# Shaping a minibinder around a loop tyrosine

Start with a tyrosine. It sits in a loop of our target, an IDEAL domain-containing protein from Paenibacillus, and both helices of a 91-residue minibinder gather around it. Every structure and outcome here is a model's prediction, and none comes from an experiment.

The target: MEYRKLTIDEICRLEGFHEKIVVEKSVPLSGWFAGIMDIKLKDLSDGSIARLVRQNFHLKYVIPEAILRLSLNPLAGKHYEGELINAMNSVKNTFWENNSNVCKDIKKLLMKIENKEIDLPKDFNWYTEKEEQEFYEEVQKIITVLSTNLTN

The starting binder: MSKYRYFFDDDFDEDDFDDDFDFDLDELDNILDAIDKVGEVLGVGLDEDEKKVTLYVKDPNGKKKILTFKTKDPLRVHRAALSNMRRRRKR

Here is the predicted structure of the unmutated complex.
Amino acid sequence: MEYRKLTIDEICRLEGFHEKIVVEKSVPLSGWFAGIMDIKLKDLSDGSIARLVRQNFHLKYVIPEAILRLSLNPLAGKHYEGELINAMNSVKNTFWENNSNVCKDIKKLLMKIENKEIDLPKDFNWYTEKEEQEFYEEVQKIITVLSTNLTN
Amino acid sequence: MSKYRYFFDDDFDEDDFDDDFDFDLDELDNILDAIDKVGEVLGVGLDEDEKKVTLYVKDPNGKKKILTFKTKDPLRVHRAALSNMRRRRKR
């Protein structure tokens, strides 16, 4: 099954969530999530993918999409360059433990990014050397987390 | 010491800024959305110890404001400010 072509609503149903999302005005996340239910995974913005990852929503479907996007652009994100990579730090260890093949896939990708084997967008320039250093330090930190989960 | 950083545009003049707004938003996503709407970021200060990011902005009406965000994730907010400044330079 090609997950990218599923809507968020279809993914919810596949994961056993048959109830409609209740939008509560005191919980902005509920309104955001309701707003993407009819959008296909492949059509979500990088920001929405990163937000799903940060919330640990539907990671079985979302992480493979994130890997694809990062393979095309290591700086994928909406609010800042690297937002999608940074979101990987929010993934619960239980996901990595139960999905070791996906964990290996993203680790392999991040190692390529660390080694500069994947080009950054043309015309992109870091504002400072510190900004660049922090990005690659974050990549290394995530690789370390993934490695730890693979040896457990 | 090493946690305190500022970055300003070349023609920055702090004396031009006369408004100061404090934000204590609980979730990173809300702060990131707010930064998308502030206008042009002309300078940013980061205080990692106080978990505070200060933005020097020119709003869409041209008014210069100081916006302060207290956040559990000051490095990500700081990066969003830098990204705003970068997007402005590409015009």

That tyrosine is the target's Tyr80. The binder's second helix runs from it toward target Tyr127, which the first strand also meets, while the first helix faces target Arg51 and Arg54. We compare each candidate with the baseline, the best design so far.

## Along the second helix

We begin with L28K and R76W, which together rank worse. In the baseline, binder Leu28 only grazes target Arg54, but Arg76 rests against target Tyr80, hydrogen-bonds to Asn86 and forms a salt bridge with Glu138. The candidate has no reliable pose. Bulky tryptophan may fit this partly polar spot poorly, though we cannot separate the mutations.

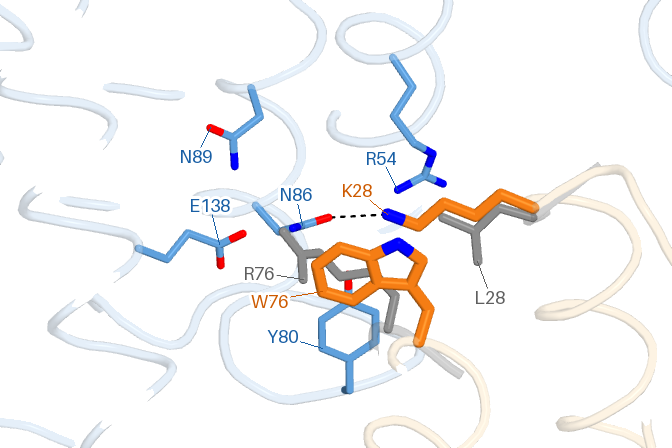
R76W and L28K, old side chains gray and new ones orange, with target Arg54, Tyr80, Asn86 and Glu138 in blue. Dashes in these pictures mark polar contacts in a single prediction; some don't hold up in repeat predictions, and the text doesn't count them.

Combining N30M, M85L and K90R is predicted to weaken binding. Binder Leu85 lies against target Tyr127 as methionine did, and binder Ala80 gains contact with target His79. Positions 30 and 90 lose their faint contacts with target Pro28 and with Asp123 and Phe124, respectively. None of this clearly explains the drop.

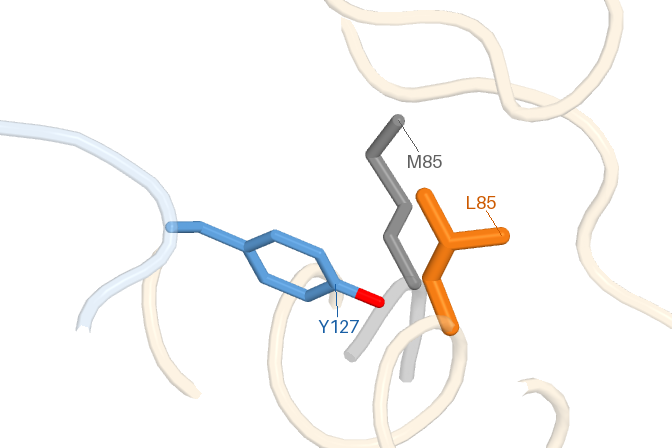
M85L beside target Tyr127.

With K90R alone, predicted binding is essentially unchanged. The lysine only brushes target Asp123 and Phe124, and arginine finds no lasting partner, so that touch seems dispensable. We keep the starting design.

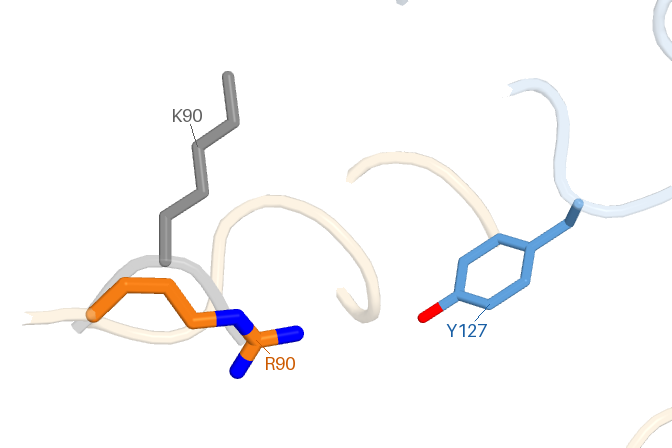
K90R with target Tyr127, the old binder laid onto the new pose.

R86S ranks about level with the baseline and is not kept. Binder Arg86 forms salt bridges with target Glu81 and Glu131, hydrogen-bonds to the Asn125 backbone and lies against Phe124 and Tyr127. Serine retains only Tyr127, and binder Leu32 also leaves target Tyr80. The contacts do not explain why so much can go at so little cost.

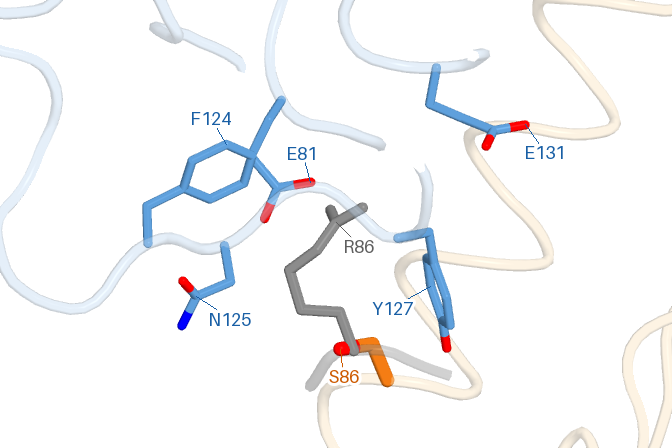
R86S among target Glu81, Phe124, Asn125, Tyr127 and Glu131.

Pair K52E with K90R, and the candidate ranks lower. Binder position 52, on the fourth strand, has no stable target contact before or after. Since K90R alone is neutral, suspicion falls on the charge reversal, perhaps acting through the binder's fold or overall charge.

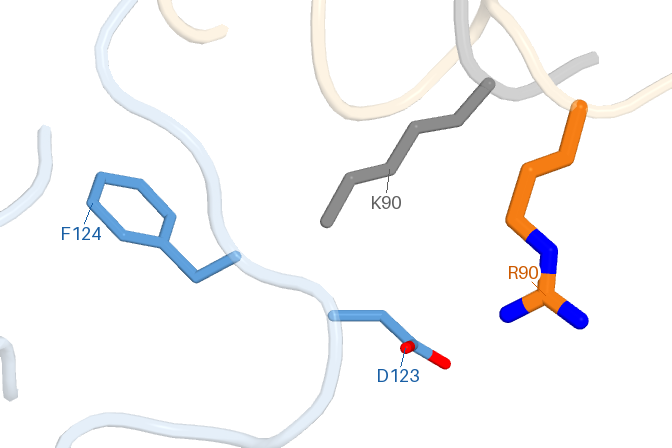
K90R near target Asp123 and Phe124.

L75I with R76Q is predicted to strengthen binding, and both mutations enter the baseline. Either side chain at binder position 75 just skims target Glu134. Gln76 stays against target Tyr80 and Asn86 but gives up the salt bridge to Glu138, while binder Arg86 gains a backbone hydrogen bond with target Tyr127. A shorter, neutral side chain may sit more comfortably at 76, although neither mutation is tested alone.

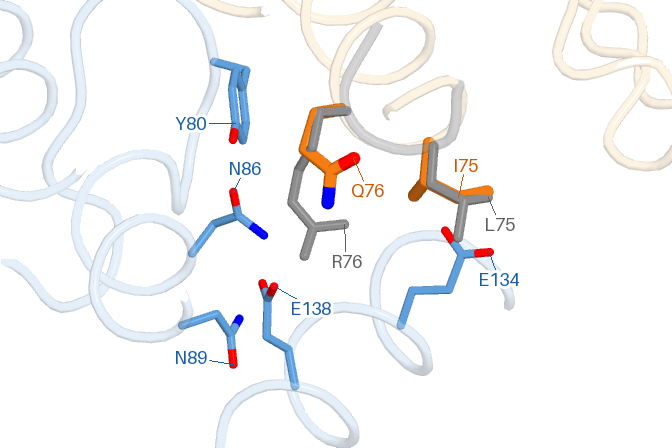
R76Q and L75I with target Tyr80, Asn86, Glu134 and Glu138.

I75V and L82P together rank far worse. In the baseline, binder Ile75 is marginal at target Glu134 and Leu82 leans on target Tyr127; the candidate cannot be placed with confidence. Proline is the likelier cause, because it lacks the backbone amide hydrogen that a helix needs.

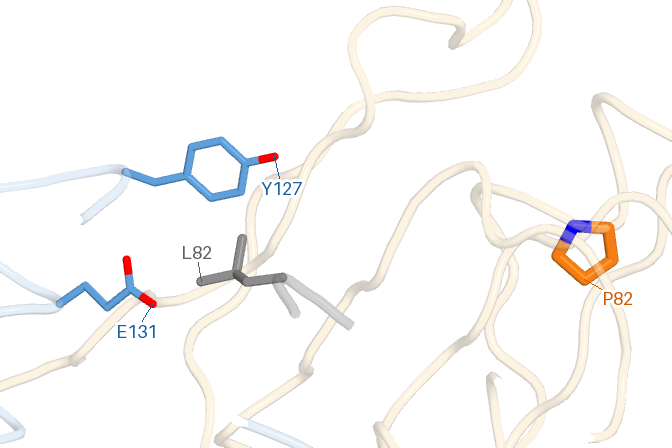
L82P with target Tyr127 and Glu131, the variant laid onto the earlier design's pose.

R79P sharply reduces predicted binding. In this baseline, binder Arg79 lies against target Tyr80, hydrogen-bonds to the Glu81 backbone and pairs with Glu138. With proline, no dependable pose emerges. The mutation removes that side chain and probably distorts the helix as well.

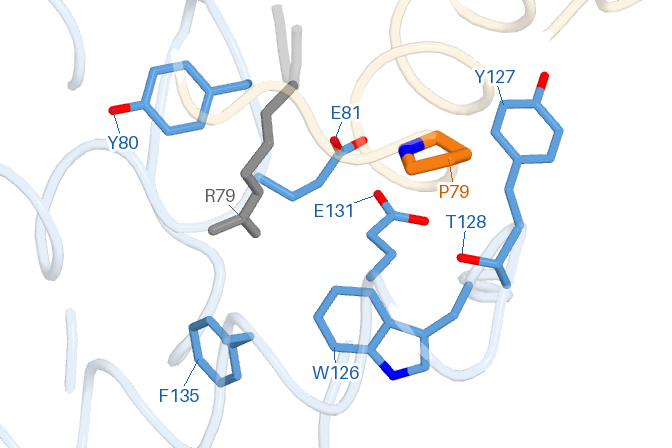
R79P with target Tyr80, Glu81, Tyr127 and Glu131, the variant laid onto the earlier design's pose.

## Around the target's Tyr80 and Asn86

Q76N ranks better and becomes the baseline. Glutamine merely touches target Tyr80 and Asn86. Asparagine, a methylene shorter, keeps the tyrosine contact and hydrogen-bonds to Asn86, which suggests its amide is better placed. The gain comes even though binder Asp36 loses a salt bridge with target Lys78.

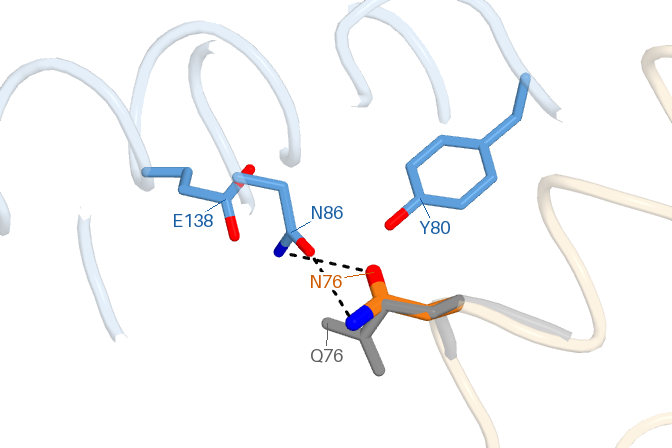
Q76N with target Tyr80, Asn86 and Glu138.

N76Q plus A80M ranks far lower. Binder position 76 loses both target Tyr80 and the hydrogen bond to Asn86. Binder Met80 presses against target His79 and Tyr80, which alanine scarcely reaches. Farther off, binder Arg5 leaves target Lys130 and Glu134, and binder Phe7 leaves target Tyr127, although binder Glu48 gains a salt bridge to Lys130. The added bulk may be shifting the whole binder.

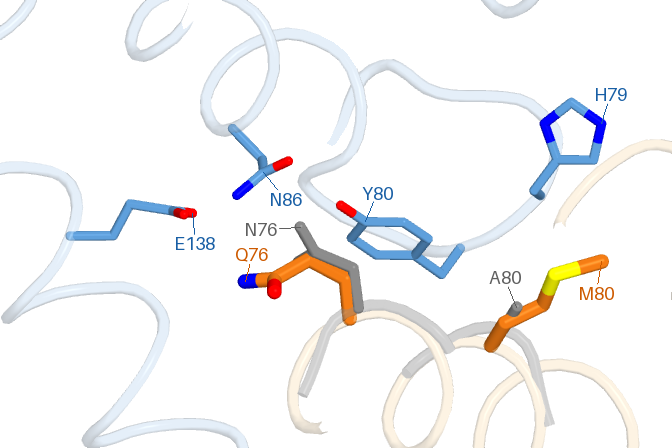
N76Q and A80M with target His79, Tyr80, Asn86 and Glu138.

With Y6Q, L25I and N30D, predicted binding is improved, and we carry all three forward. Binder positions 6 and 25 have no persistent target contact, and position 30 grazes target Pro28 either way. Binder Met85 even loses a backbone hydrogen bond with target Tyr127. The contacts offer no explanation, and no single mutation can take the credit.

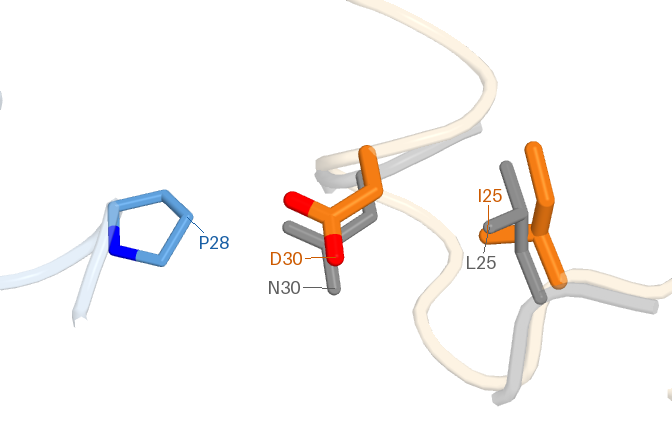
N30D and L25I with target Pro28.

K51G and N76Q rank worse than this new baseline. Binder Gln76 touches target Tyr80 and Asn86 without asparagine's hydrogen bond, while binder Met85 regains its backbone bond with target Tyr127. Position 51 stays out of the interface, but glycine could loosen its strand, so either mutation may contribute.

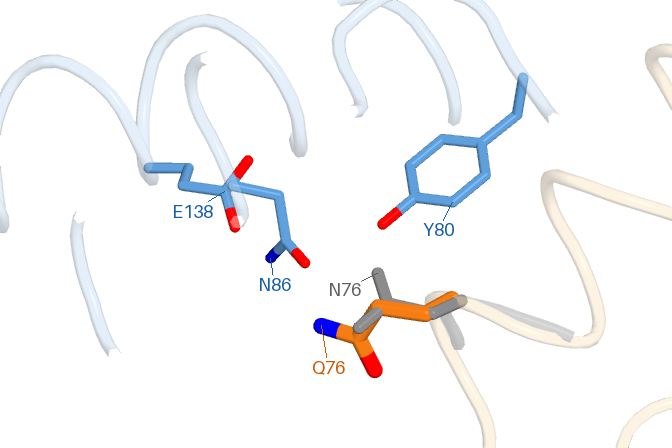
N76Q beside target Tyr80, Asn86 and Glu138.

A34I with N76Q leaves predicted binding about the same, and the baseline stands. The hydrogen bond to target Asn86 disappears again, binder Arg79 gains one to the target's Glu81 backbone, and position 34 has no regular partner on the target. Asparagine's advantage therefore seems modest, or can be offset.

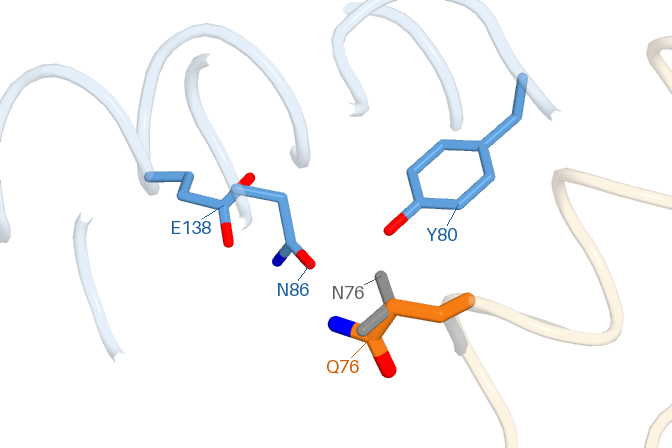
N76Q facing target Tyr80, Asn86 and Glu138.

## The flanks and the central loop

D29E and L32M, on the first helix, are predicted to weaken binding greatly. Binder Asp29 forms salt bridges with target Arg51 and Arg54. The longer glutamate keeps the Arg54 bridge only, and comes close to the like charge of target Glu83. Met32 meets target His79 and Tyr80 as leucine did. Nearby, binder Asp33 trades target Arg51 for Lys78 and His79, and binder Asp36 loses its hydrogen bond to His79. A disturbed charge network is a plausible cause, though methionine may share the blame.

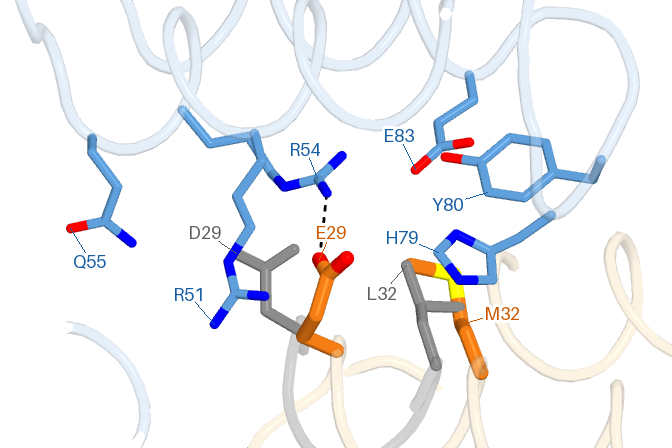
D29E and L32M with target Arg51, Arg54, His79, Tyr80 and Glu83.

The candidate carrying K52I, N76Q and A80M ranks lower. Binder position 52 remains outside the interface, and Gln76 lacks the hydrogen bond to target Asn86. Binder Met80 again settles against target His79 and Tyr80, while binder Leu32 loses Tyr80, hinting at crowding. Binder Asp29 does gain a hydrogen bond to target Gln55, evidently without compensating.

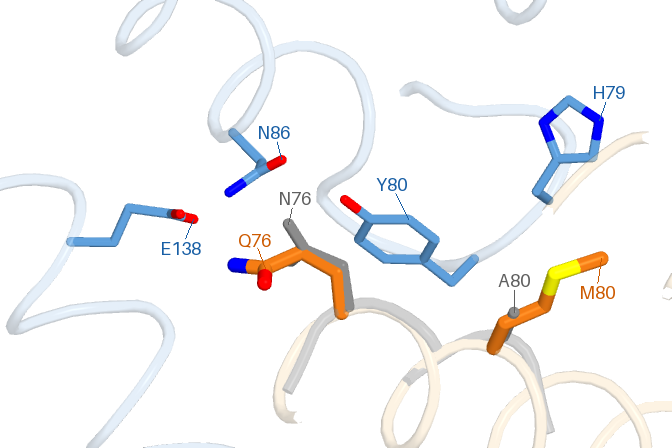
N76Q and A80M beside target His79, Tyr80, Asn86 and Glu138.

F8D reduces predicted binding. Binder Phe8 has no consistent target contact, and aspartate only brushes target Tyr127, yet the first strand's contacts rearrange. Binder Arg5 and Phe7 give way to Tyr4 and Gln6 at target Lys130 and Tyr127, and the salt bridge to target Glu134 is lost. The phenylalanine may help hold the strand in place.

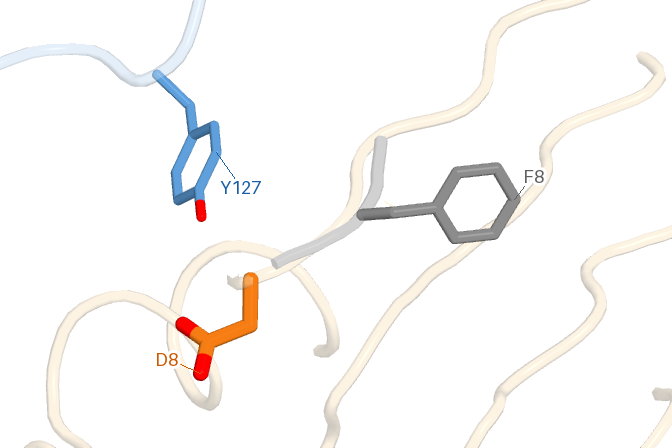
F8D with target Tyr127, the old binder laid onto the new pose.

N76A together with R79S ranks worse. Both small side chains still reach target Tyr80, and binder Met85 recovers its backbone bond with target Tyr127. But the hydrogen bond to target Asn86 and the salt bridge to Glu138 are gone, suggesting that touching the tyrosine is only part of these positions' job.

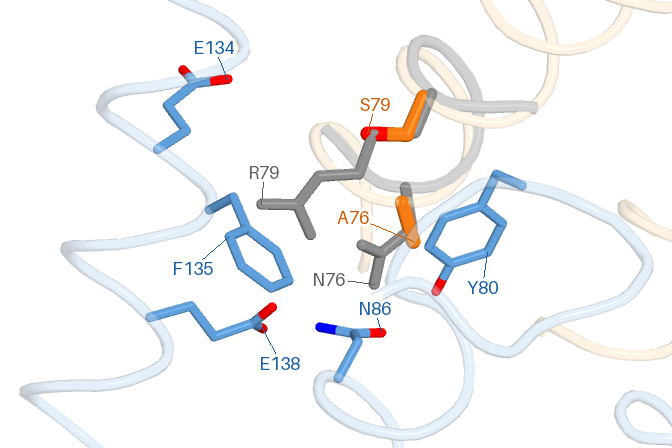
R79S and N76A with target Tyr80, Asn86 and Glu138.

## The whole interface

The best design carries Y6Q, L25I, N30D, L75I and R76N, the last reached by way of glutamine. It ranks far better than the start, and its interface is predicted with confidence.

Its sequence: MSKYRQFFDDDFDEDDFDDDFDFDIDELDDILDAIDKVGEVLGVGLDEDEKKVTLYVKDPNGKKKILTFKTKDPINVHRAALSNMRRRRKR

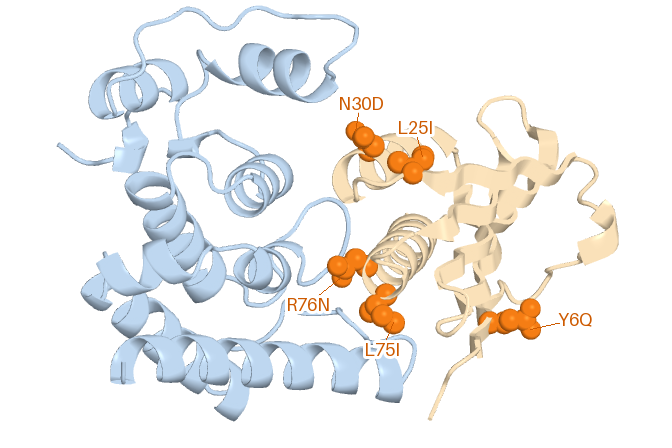
The final complex, target pale blue and binder pale orange, with side chains that differ from the start as orange spheres.

So what does this target want? Around its Tyr80, the predictions favor an intact binder helix with a short amide, Asn76, to meet target Asn86, a long cation, Arg79, to reach target Glu138, and a small residue at binder position 80. On one flank, they favor the short acid Asp29 at target Arg51 and Arg54, with hydrophobic Leu32 against target His79 and Tyr80. On the other, the binder's nonpolar Phe7 and Leu82 cover target Tyr127, and its Arg5 pairs with target Glu134. Binder Arg86, though well connected, appears replaceable.

The predictions disfavor proline in the second helix and aspartate in place of binder Phe8. With less certainty, since these mutations come in combinations, they also disfavor bulk at binder positions 76 and 80, a longer acid at 29, a negative charge at 52, and trimming 76 and 79 until they no longer reach their polar partners.